Client: The target is the bacterial tRNA threonylcarbamoyladenosine biosynthesis protein TsaE: MPSRRLLADETATRTAGGKLARLVKPPLFVALKGELGAGKTTFAGGFAAGLGHKGAVASPTFAMVNEYRKLTPRVVHMDLYRAGPLDLPGLALEEYFEDAGAVCLVEWPENAGDLLPKDRLEVTLHHAKEGRTLAWHGTGARSKALAAKWRP

The starting minibinder is: RRAPGARPIRVILRPPADPAPGDDQDVINITYLVPDEEGRLRPLPDDYSAEETEAAIALYDATVVR

This is the structural model for those sequences.
Amino acid sequence: MPSRRLLADETATRTAGGKLARLVKPPLFVALKGELGAGKTTFAGGFAAGLGHKGAVASPTFAMVNEYRKLTPRVVHMDLYRAGPLDLPGLALEEYFEDAGAVCLVEWPENAGDLLPKDRLEVTLHHAKEGRTLAWHGTGARSKALAAKWRP
Amino acid sequence: RRAPGARPIRVILRPPADPAPGDDQDVINITYLVPDEEGRLRPLPDDYSAEETEAAIALYDATVVR
Repeated sequence: MPSRRLLADETATRTAGGKLARLVKPPLFVALKGELGAGKTTFAGGFAAGLGHKGAVASPTFAMVNEYRKLTPRVVHMDLYRAGPLDLPGLALEEYFEDAGAVCLVEWPENAGDLLPKDRLEVTLHHAKEGRTLAWHGTGARSKALAAKWRP
Repeated sequence: RRAPGARPIRVILRPPADPAPGDDQDVINITYLVPDEEGRLRPLPDDYSAEETEAAIALYDATVVR
């Protein structure tokens, strides 16, 4: 059953990401859903900061994947907004999704089709009148256990 | 715009040795480029011209991964 919370502002969104980061063990796949501007990148930035990343986190300018190779666990942040079905074979996304030492944060996961891991944490951000709503649930054993522990 | 049957080319973009403010040497950017009908490379999100793509790549230490 999905859990939900109101996030009052951008700081709350970032904090929710950081709290998740303190609970994770690789491998983990986080499917970040939500409309454009709903806070997915802010959430990813908080997650990276929670693991000790000191720099800015932004959506790639024209890159699709950002790898944070010095974090422990390693983080792969991916935005699939413009990936089409014909593009998927050439992207080799399974190399990222099957990496046992990494946590993947994927924006617009709907565009990955059948490549998505069966065990994933689904995180949805929606605009609200004041702030954002955050909803989350796991789809498999590991992600369900994480979803039960996470208190954004 | 894409050449028929073209497959994306994976390119690793590393920040330069003297990065601009906001760039992070600890982050590896990976982009996917597809040749257009004239053979010039365009990003998968086709919101950059070939000239803009070339200019953006020139800011990085780029490596093609096959």

Consultant: Every structure and binding outcome here comes from computation, not experiment.

Client: What do Y48F and A56Y do to the binder?

Consultant: Predicted binding is about the same, so the starting design remains the incumbent. Loop residue 48 still touches target F62 but, without its hydroxyl, loses the hydrogen bond to target T61's backbone. Helix residue 56 meets F62 as either alanine or tyrosine.

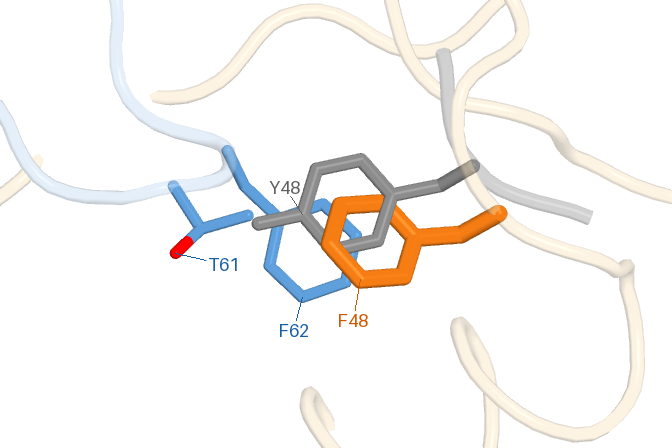
Y48F beside target T61 and F62, with the old side chain gray, the new one orange and target residues blue. Dashes in these pictures mark polar contacts in a single prediction; the text goes by what most predictions agree on, which may be fewer bonds.

Client: What about R10V with I28H?

Consultant: The pair is predicted to impair binding and is dropped. In the incumbent, R10 on the first strand forms a salt bridge with target E95, while I28 on the second pairs backbones with target E67 and touches R69. The candidate cannot be placed reliably, so the lost charge is only a possible cause.

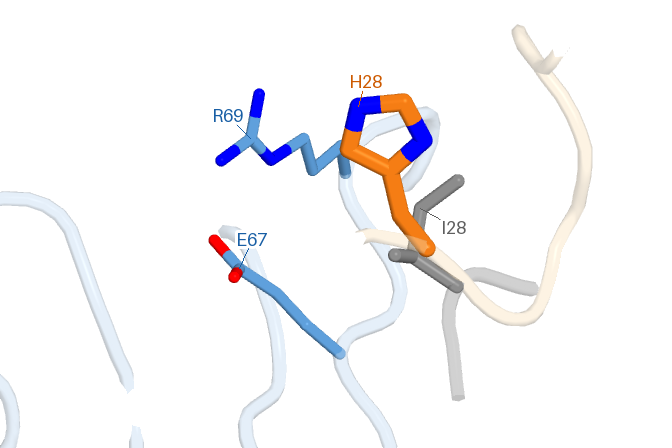
I28H with target E67 and R69.

Client: And D23I?

Consultant: Predicted binding is far stronger, and this candidate becomes the incumbent. Neither side chain at this loop position keeps steady contact with the target, and binder P8 loses touch with target G90. The contacts don't explain the gain.

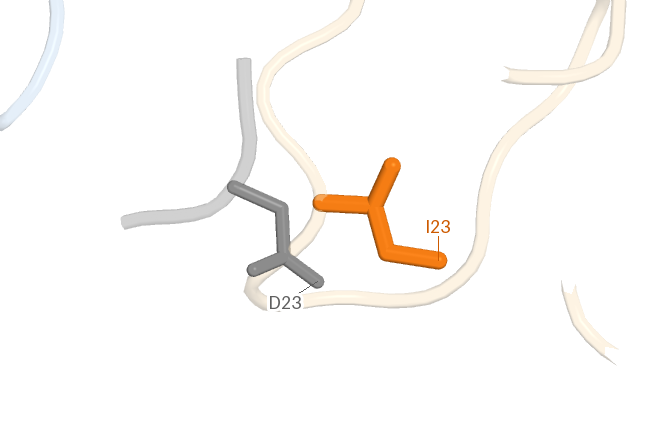
D23I, with no target residue close enough to draw.

Client: With I23 in place, how does R10W fare?

Consultant: It is predicted to be very damaging, so the incumbent stays. The incumbent's R10 pairs with target E95 and also lies against and hydrogen-bonds to target Y96. Tryptophan gives no dependable pose, perhaps because a rigid, neutral ring cannot replace a flexible positive side chain.

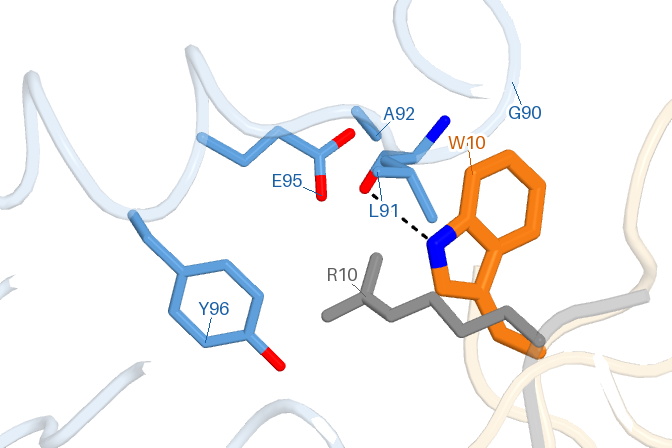
R10W among target L91, A92, E95 and Y96.

Client: What happens with L13M and I30L?

Consultant: Predicted binding is much weaker, and neither is kept. Binder L13, on the first strand, rests against target F62. Binder I30, on the second, touches target V65 and pairs backbones with M64 and V65. Both replacements remain hydrophobic, so shape may matter, but there is no trustworthy pose to check.

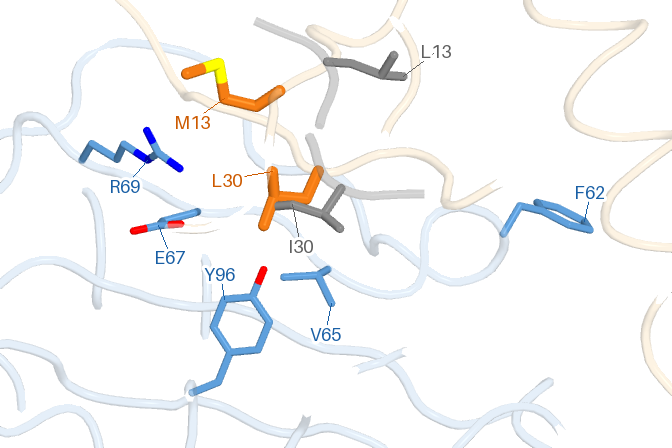
I30L and L13M with target F62, V65 and Y96.

Client: How about L44K with D47P?

Consultant: These loop changes are predicted to be harmful and are set aside. K44 gains a salt bridge to target D87 but gives up leucine's contact with target M64. P47 touches target R82 without aspartate's salt bridge. The binder's R2 also loses its bridge to D87, and its Y32 a hydrogen bond to target L91, so the losses may outweigh the new pairing.

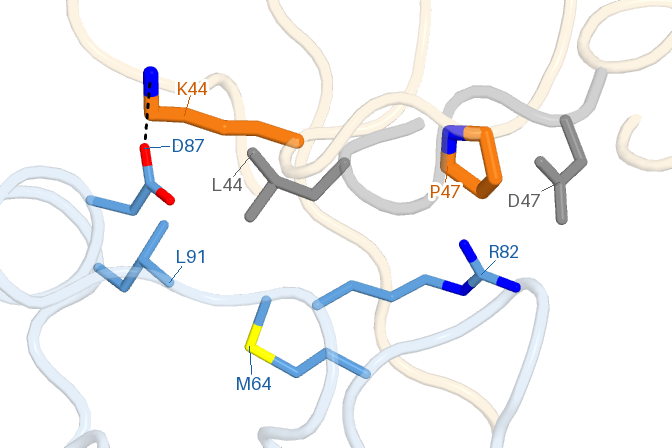
L44K and D47P near target M64, R82 and D87.

Client: What does R10I do?

Consultant: It is predicted to impair binding severely, so arginine stays. The binder's placement becomes uncertain. Isoleucine's side chain can supply neither the salt bridge to target E95 nor the hydrogen bond to Y96, a plausible reason.

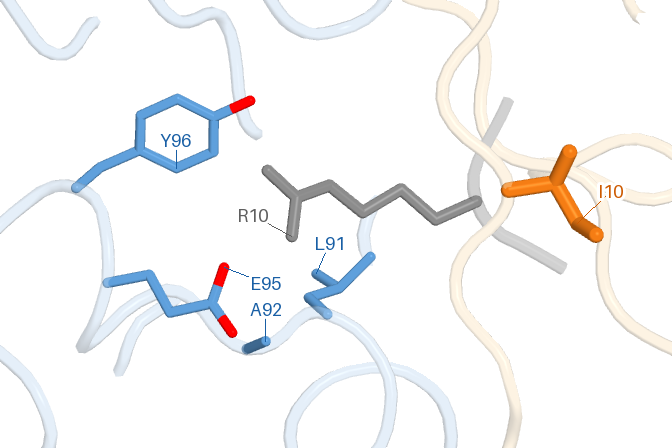
R10I beside target E95 and Y96.

Client: And D47S?

Consultant: That is predicted to be tolerated, with no real gain, so the incumbent holds. Serine loses the salt bridge to target R82 and makes no lasting contact in its place, suggesting that this bridge is dispensable.

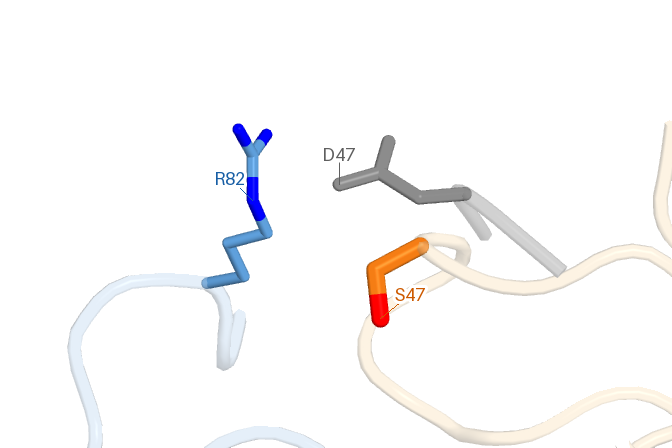
D47S with target R82.

Client: What if I30L comes with P43Y?

Consultant: Predicted binding is far weaker, and both are discarded. L30 touches target V65 and Y96 but loses the backbone hydrogen bond to target M64. Y43, on the third strand, meets target F62 as proline does. Leucine may disturb the strand pairing, which would fit both I30L candidates, though neither isolates it.

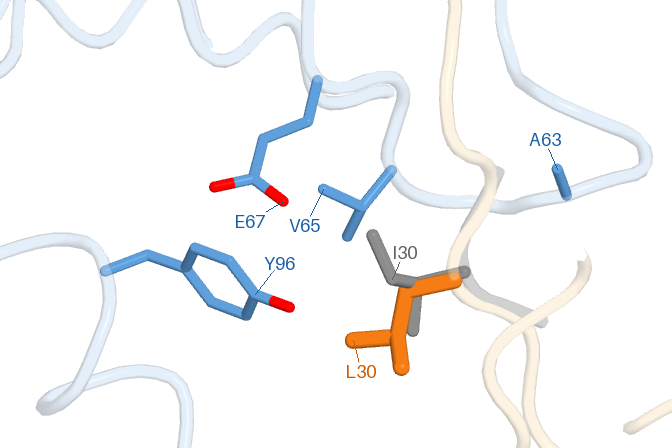
I30L among target A63, V65, E67 and Y96.

Client: How do R2K and L44P fare?

Consultant: Together they are predicted to be damaging, leaving the incumbent in place. Both loop positions disengage: residue 2 loses its salt bridge to target D87, and residue 44 its contacts with target M64 and D87. Binder P43 and Y48 also leave target F62, perhaps because proline reshapes the loop.

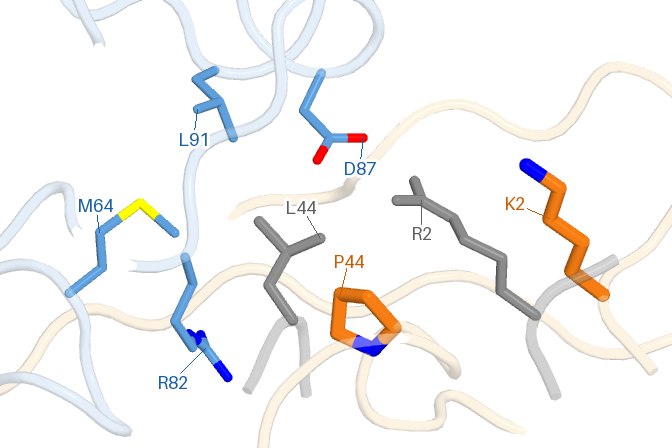
L44P and R2K with target M64, R82 and D87.

Client: What about D24E with L44R?

Consultant: The pair is predicted to be very harmful and is not adopted. Loop residue 24 trades a hydrogen bond with target H53 for one to target A56's backbone and contact with G55. R44 bridges to target D87 but leaves M64. Binder I30 also loses its backbone bond to M64, while P43 and Y48 come away from target F62. Again, a charge at 44 seems not to compensate.

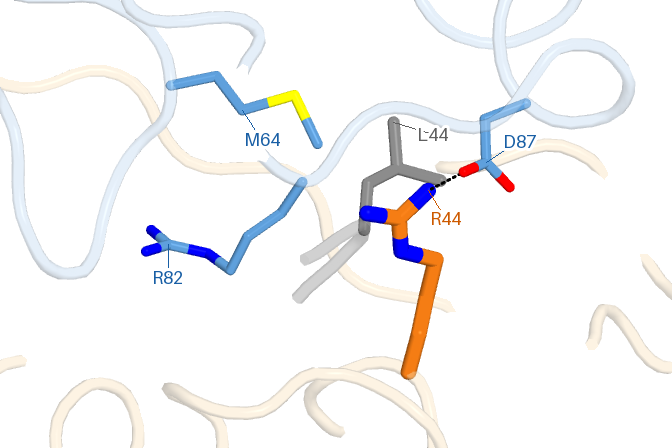
L44R near target M64, R82 and D87, with the old binder laid onto the new pose.

Client: And Y32E with D47L?

Consultant: Predicted binding is much weaker, so the incumbent stands. Its Y32, on the second strand, lies against target M64 and L91 and hydrogen-bonds to L91's backbone. A carboxylate probably suits that greasy patch poorly. D47L also removes the charge that pairs with target R82, and with no reliable pose the cause stays uncertain.

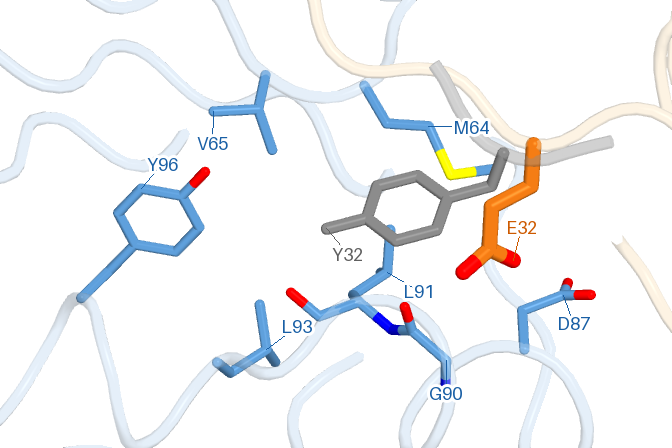
Y32E among target M64, D87 and L91.

Client: What comes of I30T with P43F?

Consultant: They are predicted to improve binding, and both join D23I in the incumbent. T30, branched near the backbone like isoleucine, keeps the pairing with target M64 and V65 and adds a hydrogen bond to target Y96. F43 replaces proline's contact with target F62 with an aromatic one. Binder R7 now reaches target P89, and binder Y60 reaches F62. Neither change can take sole credit.

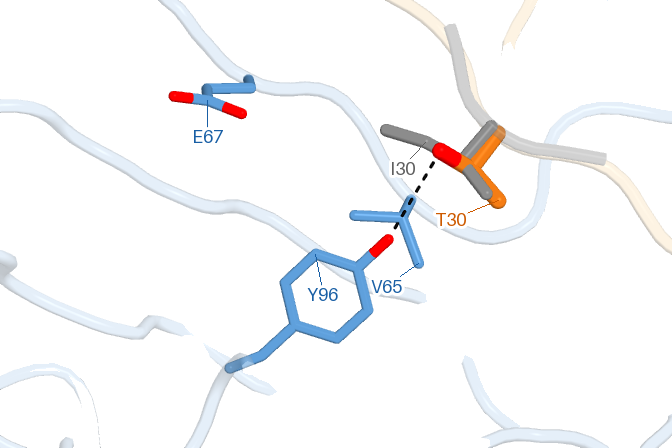
I30T with target V65, E67 and Y96.

Client: How about L13E with D47L?

Consultant: This candidate is predicted to impair binding greatly and is dropped. It has no convincing placement. Since serine at 47 is predicted to be tolerated, losing the bridge to target R82 seems a less likely cause than putting a charge where L13 meets target F62, though leucine at 47 could have its own cost.

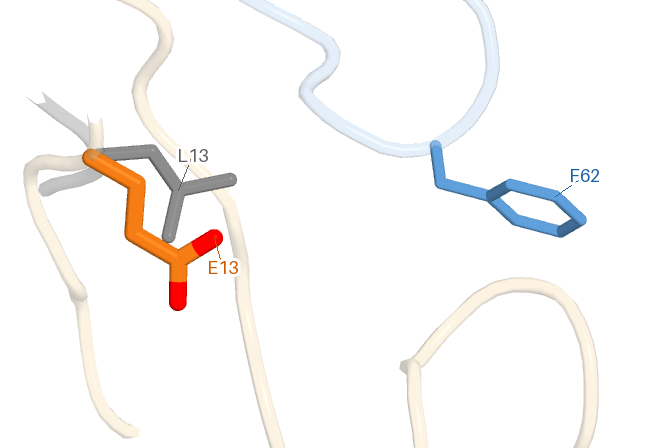
L13E beside target F62.

Client: What do P45G and D46E do?

Consultant: They are predicted to be advantageous, and both enter the incumbent. Beforehand, P45 rests on target R82 and D46 only grazes it. Now G45's backbone hydrogen-bonds to R82, while the longer E46 forms a salt bridge with it and touches target F62. Binder D47 loses its R82 bridge and Y48 its hydrogen bond to target T61, apparently a worthwhile exchange for this loop.

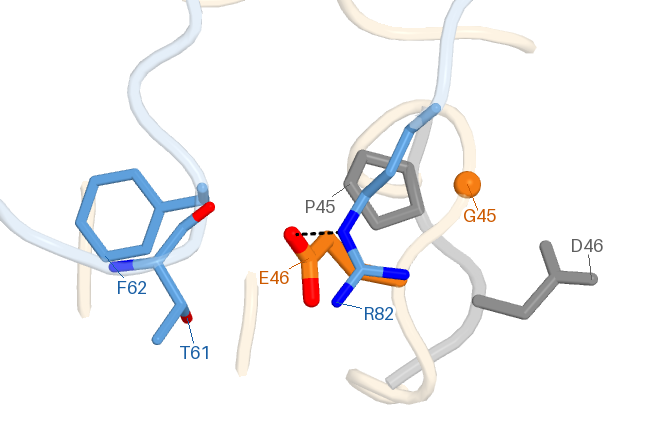
D46E and P45G with target T61, F62 and R82.

Client: And R10N with Y32I?

Consultant: Predicted binding is weaker, so neither is carried forward. N10 hydrogen-bonds to target G90's backbone instead of engaging E95 and Y96. I32 touches target M64, D87 and L91 but lacks tyrosine's hydrogen bond. Binder T30 also loses its bond to Y96, so a broken polar network may be responsible.

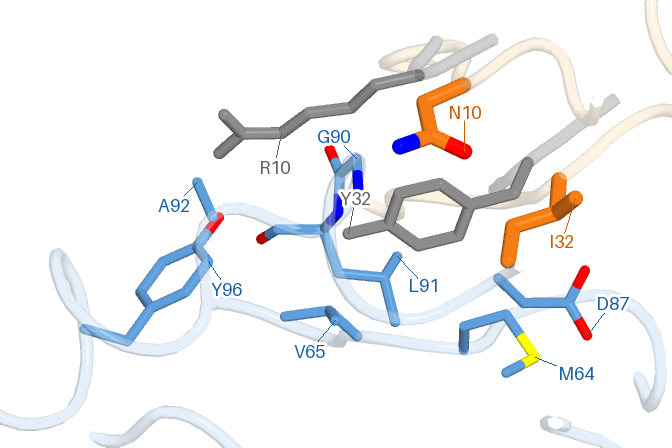
Y32I and R10N among target M64, G90, L91 and Y96.

Client: What about R10W with L13V?

Consultant: The pair is predicted to be highly damaging, and the incumbent remains. W10 lies against target A92, E95 and Y96 without arginine's salt bridge or hydrogen bond. V13 still meets target F62, but binder E46 and Y48 no longer do. Together with R10W alone, this suggests that bulk cannot replace arginine's polar contacts.

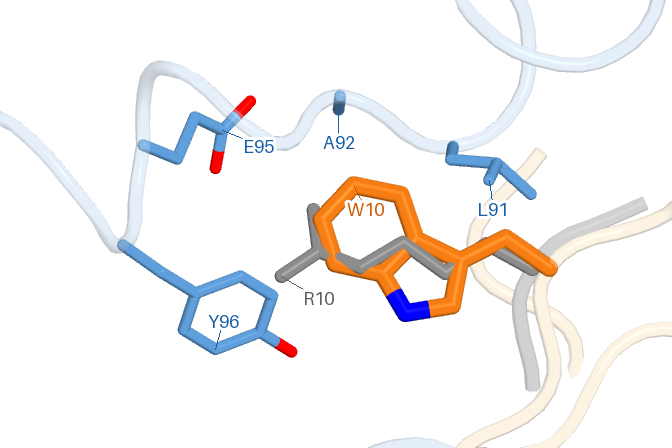
R10W beside target A92, E95 and Y96.

Client: How do R10H and D26I fare?

Consultant: Predicted binding is far weaker, so the incumbent is unchanged. Its D26, in the loop before the second strand, forms a salt bridge with target K70, which isoleucine cannot make. Histidine at 10 is shorter than arginine and mostly neutral, so it probably pairs poorly with target E95. Either loss could matter, but the pose is too uncertain to tell.

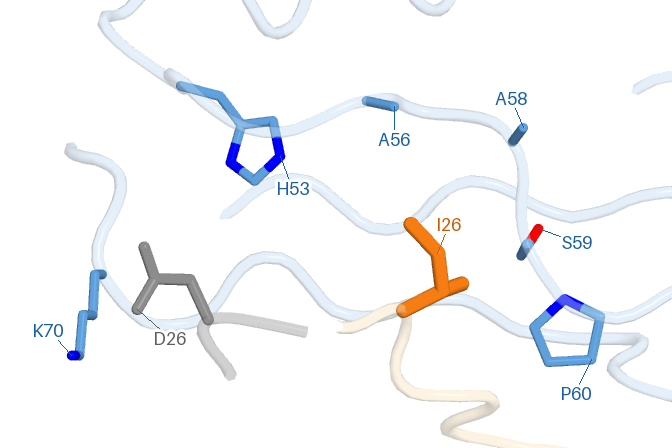
D26I near target H53 and K70, with the candidate laid onto the incumbent's pose.

Client: Which design is best overall?

Consultant: The one carrying D23I, I30T, P43F, P45G and D46E, with a confidently modelled interface and far stronger predicted binding than the start: RRAPGARPIRVILRPPADPAPGIDQDVINTTYLVPDEEGRLRFLGEDYSAEETEAAIALYDATVVR

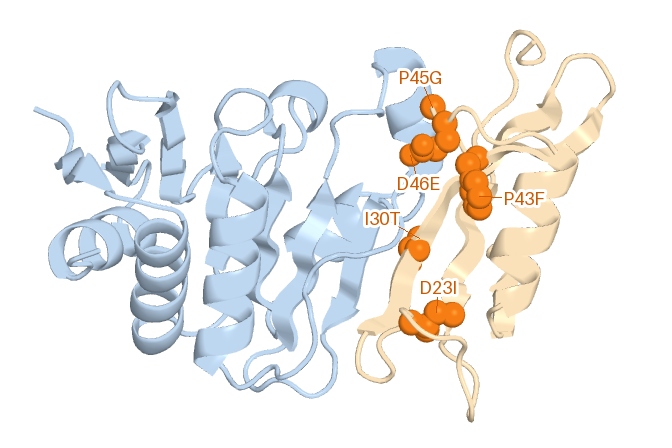
The whole final complex, with the target pale blue, the binder pale orange and side chains that differ from the start as orange spheres.

Client: What does this target want from a binder?

Consultant: The predictions favor a binder strand, residues 27 to 32, paired with the target's backbone at M64, V65 and E67. They favor threonine at binder position 30, bonding to target Y96, and tyrosine at 32, against target M64 and L91. Arginine at 10, engaging target E95 and Y96, has the clearest support, since every candidate replacing it has weaker predicted binding.

Around target F62, they favor hydrophobic or aromatic binder side chains such as L13 and F43. Near target R82 they favor binder G45 with E46, and at binder position 23 isoleucine, for reasons the contacts leave open.

They disfavor leucine at binder position 30, glutamate at 13 or 32, and proline or a positive charge in place of L44, although each of those warnings rests on paired changes.